An aspartate at the turn between two strands marks this site on a bacterial Rieske domain-containing protein, and the starting antibody Fv holds it with hydrogen bonds from CDR-H2. Structures and outcomes here are computed, not measured: every verdict on binding is a prediction from scoring a modeled interface.

Target: MSAFVKAARVAELAPGTMKQVAIGPRRVLLANVGGQFFAVDDTCTHEDASLSRGVLRGEWVKCPLHGSRFNVRTGEVVEDPASETLATYPVRIEGDEVWIGTPS

Starting Fv: VH: EVQLVQSGAEVKKPGESLKISCKGSGYSFTSSLIGWVRQMPGKGLEWMGIISLSDSETRYSPSFQGQVTISADKSISTAYLQWSSLKASDTAMYYCARRGGETNYGWNLAYWGQGTLVTVSS VL: QSVLTQPPSVSGAPGQRVTISCTGSSSNIGAGNVVHWYQQLPGTAPKLLIYGNNNRPSGVPDRFSGSKSGTSASLAITGLQSEDEADYYCQSWDGSSSASVFGGGTKLTVL

Co-folded model of the target and the binder:
Amino acid sequence: MSAFVKAARVAELAPGTMKQVAIGPRRVLLANVGGQFFAVDDTCTHEDASLSRGVLRGEWVKCPLHGSRFNVRTGEVVEDPASETLATYPVRIEGDEVWIGTPS
Amino acid sequence: EVQLVQSGAEVKKPGESLKISCKGSGYSFTSSLIGWVRQMPGKGLEWMGIISLSDSETRYSPSFQGQVTISADKSISTAYLQWSSLKASDTAMYYCARRGGETNYGWNLAYWGQGTLVTVSS
Amino acid sequence: QSVLTQPPSVSGAPGQRVTISCTGSSSNIGAGNVVHWYQQLPGTAPKLLIYGNNNRPSGVPDRFSGSKSGTSASLAITGLQSEDEADYYCQSWDGSSSASVFGGGTKLTVL
Repeated sequence: MSAFVKAARVAELAPGTMKQVAIGPRRVLLANVGGQFFAVDDTCTHEDASLSRGVLRGEWVKCPLHGSRFNVRTGEVVEDPASETLATYPVRIEGDEVWIGTPS
Repeated sequence: EVQLVQSGAEVKKPGESLKISCKGSGYSFTSSLIGWVRQMPGKGLEWMGIISLSDSETRYSPSFQGQVTISADKSISTAYLQWSSLKASDTAMYYCARRGGETNYGWNLAYWGQGTLVTVSS
Repeated sequence: QSVLTQPPSVSGAPGQRVTISCTGSSSNIGAGNVVHWYQQLPGTAPKLLIYGNNNRPSGVPDRFSGSKSGTSASLAITGLQSEDEADYYCQSWDGSSSASVFGGGTKLTVL
């Protein structure tokens, strides 16, 4: 079961941009991919770098430290050295607010 | 049911000011994303800008930046479109629209007001 | 000239299939930005017809469908009916203007 919390406003993120948001103790990367919002863990699974400080191109985020790339839709690794997937979080939009679900 | 009810038609002269309204009803949310759309007689739709009711943050199309003011009074769930000095070229139908649906898409306009016809002539 | 280009008109006979194109550029559809479609029946406000390229809101018949490829999007209408006679608009985010934009609109005539 996911408990949803308000994480951002829709207008804060234009298509093609991302930001880090805090959901309780979790750091989560929120990305606007062409008008669709996705949320994954912000911490790169290779060496704990912040993915939101990297580069977003299409559905892919590139870690700023060693260049691992992940698909923000699925959390899957698309370029090493990372080998573990990112956790993904469901996203709902209500009105002008972006809500992110967390494990209960 | 989500409804957007706009203020009535306006007949104005060039140089006059005008403020038209878009009142939402049937929602209990603390926020809305409201857009304004112009349609000149016989022409297509033009995106003018949006306002986030939760913080009154606005974004304008470059064509309308500085030409109109979008504002809101969230205590009465109302967005506004305002001109300080109307021109004949402002003659058009003006729609408000609200983002909608519980999806992860942020920019779709799912609910539309009935439109406000503004006529500016000498 | 609209940033998103649509044919000014299309026509078809009842029961036929028609398509309406929406051609953009690398700053909008070509950047991977989704396309929404609106139907405007004569004398009425627009109505959301397709969102996120190919999703139908509740109440929209499955004879309406959307697709996107490269810098263009397409709305397809199968089993054309007289009540489909309307103006159709595409919409997408345009990164170069940092704004949303509509296409110029397409009048569909049912013969």

Numbering runs sequentially along each chain rather than by an antibody scheme. Antibody residues carry the prefix VH or VL, and unprefixed residues, such as that aspartate, D96, belong to the target. Each mutant is made from and compared with the parent sequence, meaning the best design so far.

## Mutant 1: VH 107

VH W107 in CDR-H3 brushes V10, A11, L13, P15, N32 and G35. What does VH W107→T do?

Result: It is expected to hurt badly, and the parent sequence stays. The mutant cannot be placed on the target with confidence, so its contacts are unknown. The large indole probably fills a space that threonine cannot, even though each of its contacts is light.

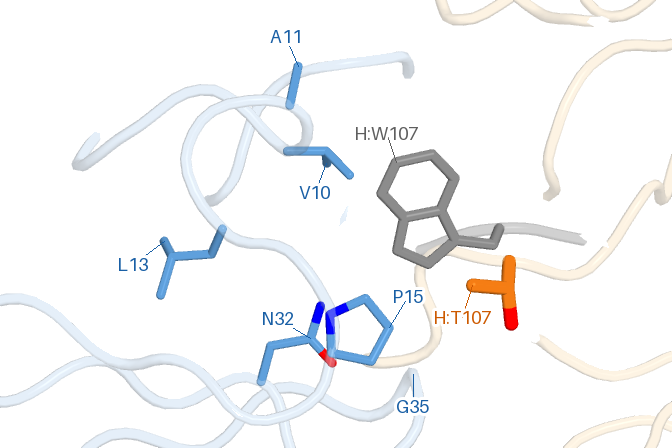
VH W107→T beside target V10, A11, L13, P15, N32 and G35, with the old side chain gray, the new one orange and target residues blue. These views use one predicted model apiece and draw its polar contacts as dashes; only those that persist from model to model count as bonds in the text.

## Mutant 2: VH 57

VH E57 in CDR-H2 only grazes R9. How does VH E57→Y fare?

Result: The mutant is superior by the score and becomes the parent sequence. Tyrosine lies against R9, A11 and E12. VH I50 now meets A11, and VH W107 contacts A14 and hydrogen-bonds to the V10 backbone, although contacts with E97, I93 and V91 are lost elsewhere. The ring likely covers this surface better than glutamate, without putting negative charge near E12.

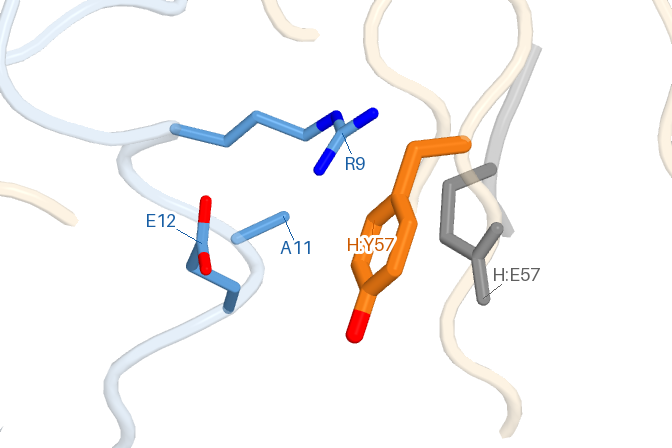
VH E57→Y with target R9, A11 and E12.

## Mutant 3: VL 93

VL W93 in CDR-L3 rests on A14 and P15. What follows from VL W93→L?

Result: By the score it is far inferior, and it is dropped. No reliable model of the complex emerges. Aromatic faces pack well against proline rings, so leucine may offer the hydrophobicity without the necessary shape.

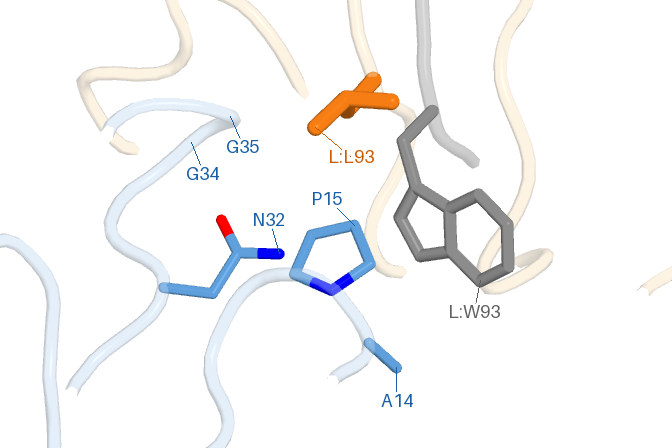
VL W93→L near target A14, P15, N32, G34 and G35.

## Mutant 4: VH 33

VH L33 in CDR-H1 sits against V10 and D96. What is the effect of VH L33→V?

Result: The mutation is expected to hurt and is not kept. Valine touches the same residues, while VH N104 loses its hydrogen bond to Q36 and its backbone pairing with F37. The shorter, branched side chain may fit less snugly, but the local contacts do not show why.

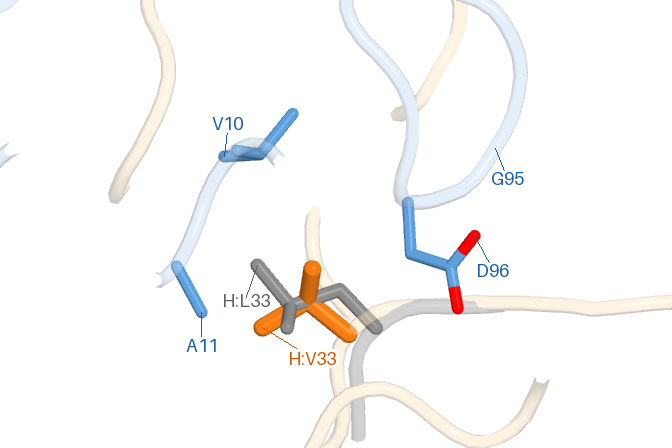
VH L33→V among target V10, A11, G95 and D96.

## Mutant 5: VH 103

VH T103 in CDR-H3 now has only a glancing contact with I93. What happens with VH T103→L?

Result: The score is about level, so the parent sequence stands. Leucine also just skims I93, suggesting that its extra bulk finds little to bury. VH N104 loses the same hydrogen bonds as in the previous mutant, so their loss alone is unlikely to explain that decline.

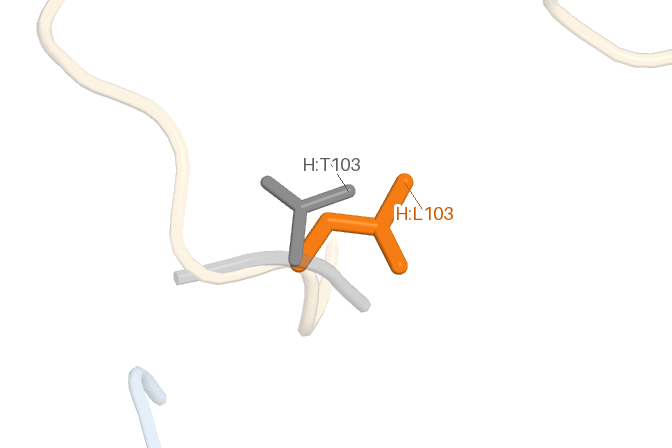
VH T103→L, with no target residue near enough to be drawn.

## Mutant 6: VL 34

VL V34 in CDR-L1 lies against the target's G34, and their backbones share a hydrogen bond. How does VL V34→I compare?

Result: It is expected to help and is carried forward. Isoleucine keeps both interactions and also reaches G35. Glycines leave the target backbone exposed, and the added carbon plausibly covers more of it. Elsewhere, VH N104 replaces VH R99 against I93 and gives up its Q36 hydrogen bond and backbone pairing with F37.

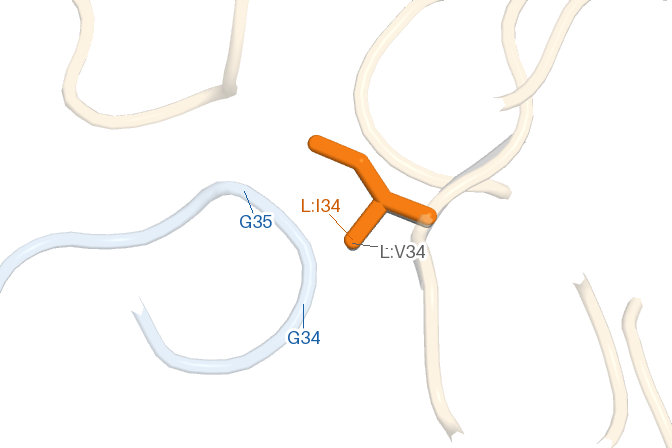
VL V34→I against target G34 and G35.

## Mutant 7: VH 57

VH Y57 spans R9, A11 and E12. What does VH Y57→D bring?

Result: This mutant is far inferior by the score, and tyrosine stays. Aspartate makes no lasting target contact. VH I50 loses A11, VH W107 loses A14, and a hydrogen bond from VH R59 to the E12 backbone disappears. A short acid seems unable either to pair with R9 from here or to replace the ring's packing.

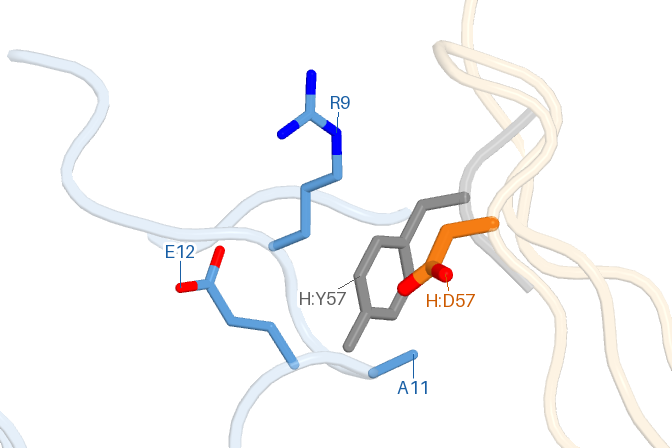
VH Y57→D with target R9, A11 and E12.

## Mutant 8: VH 101 and VL 33

VH G101 in CDR-H3 lightly touches I93 and G95, while VL N33 in CDR-L1 rests on G34. How does VH G101→T + VL N33→A fare?

Result: The pair is expected to hurt greatly and is discarded. Threonine has no consistent contact, and alanine hardly reaches G34. VH N104 leaves I93, though VH W107 gains P15. Restricted CDR-H3 backbone angles or thinner packing at G34 could be responsible; this mutant cannot separate them.

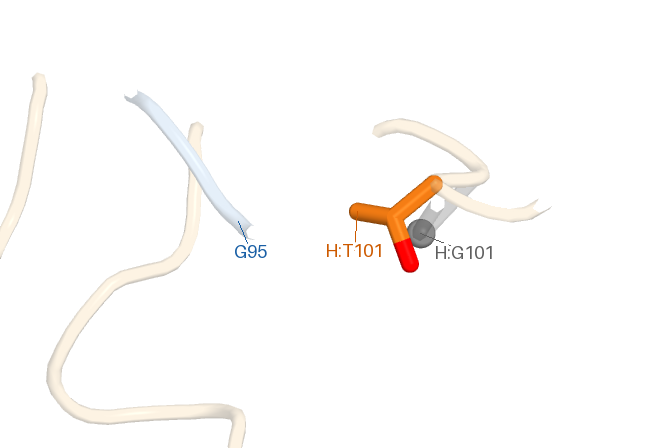
VH G101→T near target G95.

## Mutant 9: VH 57

With the ring of VH Y57 against R9, A11 and E12, what comes of VH Y57→N?

Result: Asparagine is inferior by the score and is not adopted. It holds no stable contact, and VH I50, VH R59 and VH W107 suffer the same losses as with aspartate, although VH S52 gains a hydrogen bond to D96. Since a neutral replacement also falls short, the ring itself probably matters, with aspartate's charge perhaps an added cost.

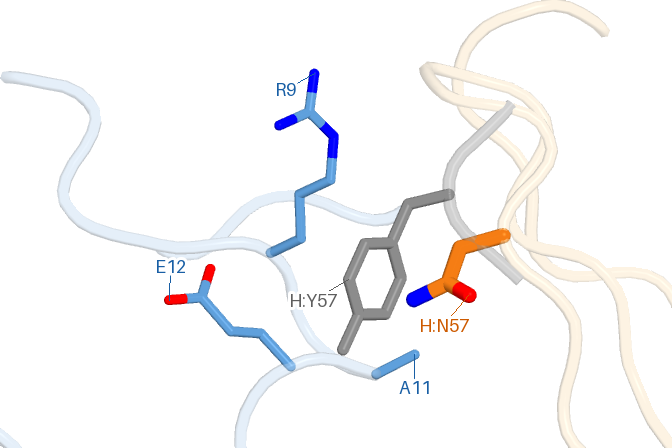
VH Y57→N beside target R9, A11 and E12.

## Mutant 10: VH 55

VH D55 in CDR-H2 lies against R9 and forms a salt bridge with it. What does VH D55→N do?

Result: It is expected to hurt, so aspartate remains. Asparagine still touches R9, and VH S54 gains a hydrogen bond to that arginine, but the salt bridge is gone. VH Y57 also loses R9, VH R59 loses E12, and VH W107 loses A14. Because the two side chains are nearly the same size, charge is the likely difference.

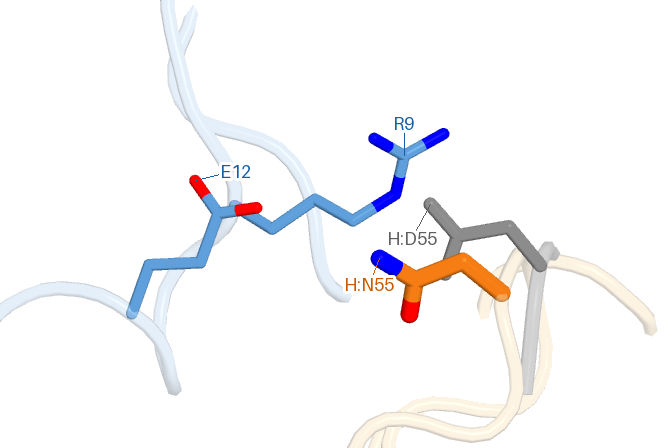
VH D55→N with target R9 and E12.

## Mutant 11: VH 54 and VH 55

VH S54 hydrogen-bonds to D96 through both backbone and side chain, next to the salt bridge between VH D55 and R9. What follows from VH S54→Y + VH D55→S?

Result: Far inferior by the score, the pair is set aside. VH Y54 lies on R9 instead of bonding to D96, and VH S55 has no steady partner. VH S52 and VH L53 also release D96, and VH I50 leaves A11. New contacts elsewhere with V10 and Q36 do not compensate. The hold on both D96 and R9 appears disrupted, though neither mutation can be blamed alone.

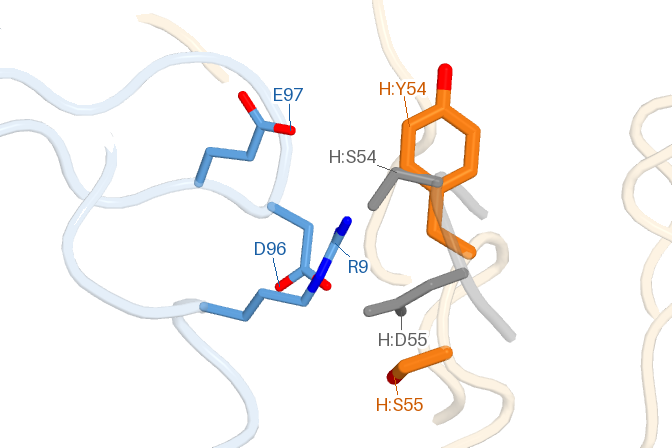
VH S54→Y + VH D55→S around target R9, D96 and E97.

## Mutant 12: VH 31 and VH 101

VH S31 in CDR-H1 now shares a backbone hydrogen bond with D96, and VH G101 skims I93 and G95. How does VH S31→E + VH G101→S compare?

Result: Together they are expected to hurt, and neither is kept. Glutamate preserves the backbone bond, while VH S101 has no persistent contact. VH N104 stops packing against Q36 and I93, and VH R99 regains I93. An acid near D96 may be unfavorable, or the loop may need its glycine. Both mutants that replace VH G101 decline, but each carries another mutation.

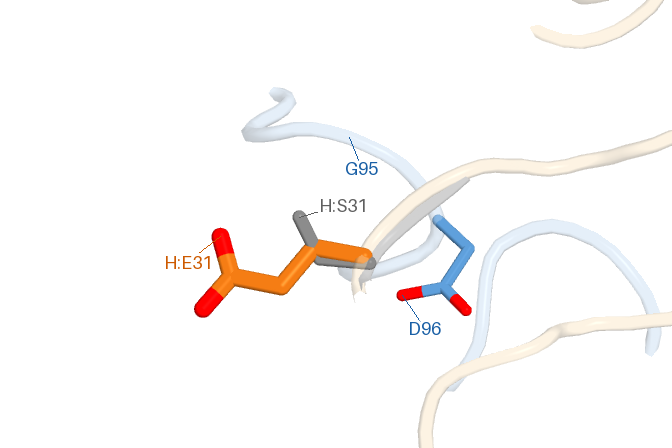
VH S31→E near target G95 and D96.

## Mutant 13: VH 104

VH N104 in CDR-H3 nestles against Q36, F37 and I93 and hydrogen-bonds to the F37 backbone. What is the effect of VH N104→Y?

Result: By the score the mutant is inferior, leaving the parent sequence unchanged. Tyrosine only brushes G35, Q36, F37, V91 and I93, and the bond to F37 is lost, though VH T103 regains backbone pairing with I93. The ring is probably too large to sit where the small amide does.

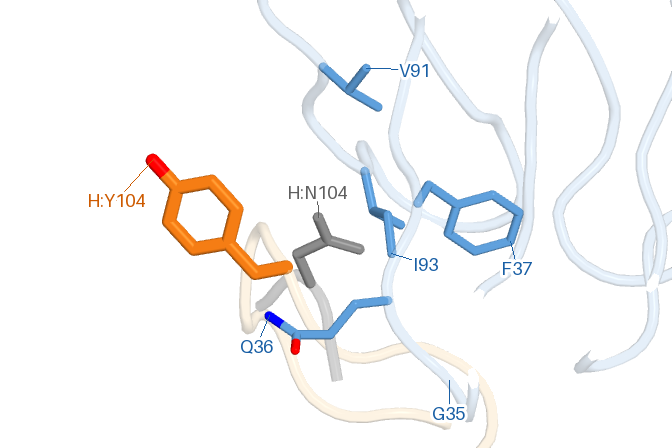
VH N104→Y among target G35, Q36, F37, V91 and I93.

## Mutant 14: VH 102 and VH 103

VH E102 and VH T103 in CDR-H3 each graze I93. What happens with VH E102→D + VH T103→D?

Result: The pair is superior by the score and enters the parent sequence. VH D102 lightly touches I93, E94 and G95, and VH D103 still only grazes I93. These contacts do not explain the gain. A change in the loop's preferred shape is possible, and neither mutation can be credited separately.

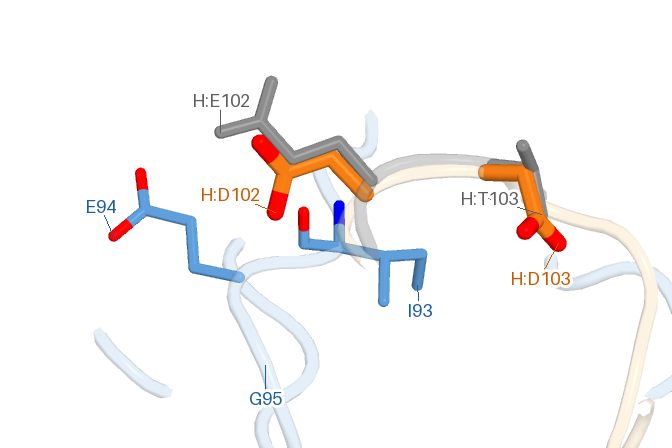
VH E102→D + VH T103→D beside target I93, E94 and G95.

## Mutant 15: VH 104

VH N104 still contacts Q36, F37 and I93 and bonds to the F37 backbone. How does VH N104→Q fare?

Result: Glutamine is expected to hurt, and asparagine is retained. The longer side chain makes only faint contact with G35, Q36, F37 and I93 and loses the hydrogen bond, while VH L33 picks up V10 and VH R99 picks up I93. Taken with the tyrosine result, this suggests that the position needs asparagine's short reach as well as its amide.

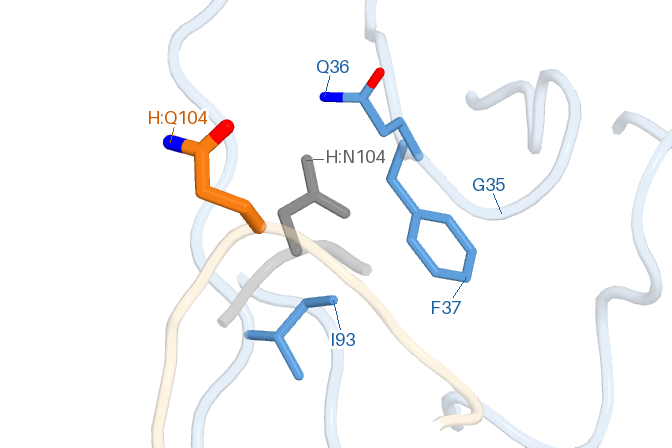
VH N104→Q with target G35, Q36, F37 and I93.

## Mutant 16: VL 93

VL W93 continues to cover A14 and P15. What does VL W93→K do?

Result: It is far inferior by the score and is rejected. As with leucine, the complex cannot be modeled with confidence. That both a nonpolar and a charged replacement fare so poorly points to a need for the broad, flat indole.

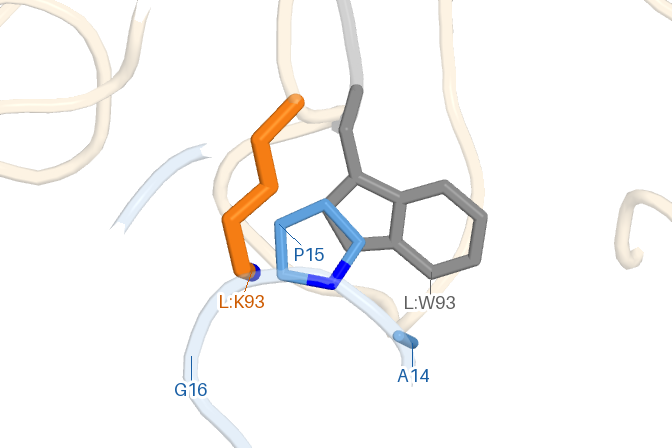
VL W93→K near target A14, P15 and G16.

## What the predictions favor

The best design is mutant 14, carrying VH E57→Y + VH E102→D + VH T103→D + VL V34→I. It is far superior to the start by the score, and its interface is predicted with confidence.

Final Fv: VH: EVQLVQSGAEVKKPGESLKISCKGSGYSFTSSLIGWVRQMPGKGLEWMGIISLSDSYTRYSPSFQGQVTISADKSISTAYLQWSSLKASDTAMYYCARRGGDDNYGWNLAYWGQGTLVTVSS VL: QSVLTQPPSVSGAPGQRVTISCTGSSSNIGAGNIVHWYQQLPGTAPKLLIYGNNNRPSGVPDRFSGSKSGTSASLAITGLQSEDEADYYCQSWDGSSSASVFGGGTKLTVL

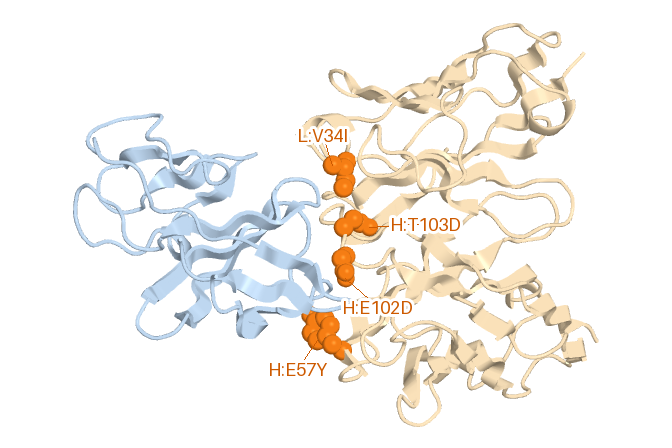
The whole final complex, with the target pale blue, the antibody pale orange and side chains that differ from the start as orange spheres.

The predictions favor large aromatic side chains along the target's stretch from R9 to P15: tyrosine at VH 57 over R9, A11 and E12, tryptophan at VH 107 over A11 and A14, and tryptophan at VL 93 over A14 and P15. At the charged patch, they favor an aspartate at VH 55 to pair with R9 and, apparently, a small hydrogen-bond donor at VH 54, where serine and the CDR-H2 backbone hold D96.

Much of the remaining recognition involves the target's backbone, which VH R59, VH R99 and VH G106 all engage. Asparagine at VH 104 suits the F37 backbone, and isoleucine at VL 34 covers G34 and G35. Leucine is preferred to valine at VH 33, and aspartates at VH 102 and VH 103 are favored as a pair, for reasons that remain unclear.

The changes to avoid, by these predictions, are shrinking the aromatic residues, neutralizing VH D55, disturbing the hydrogen bonds around D96 and enlarging VH N104. Keeping VH G101 also looks prudent, although that evidence comes only from paired mutations.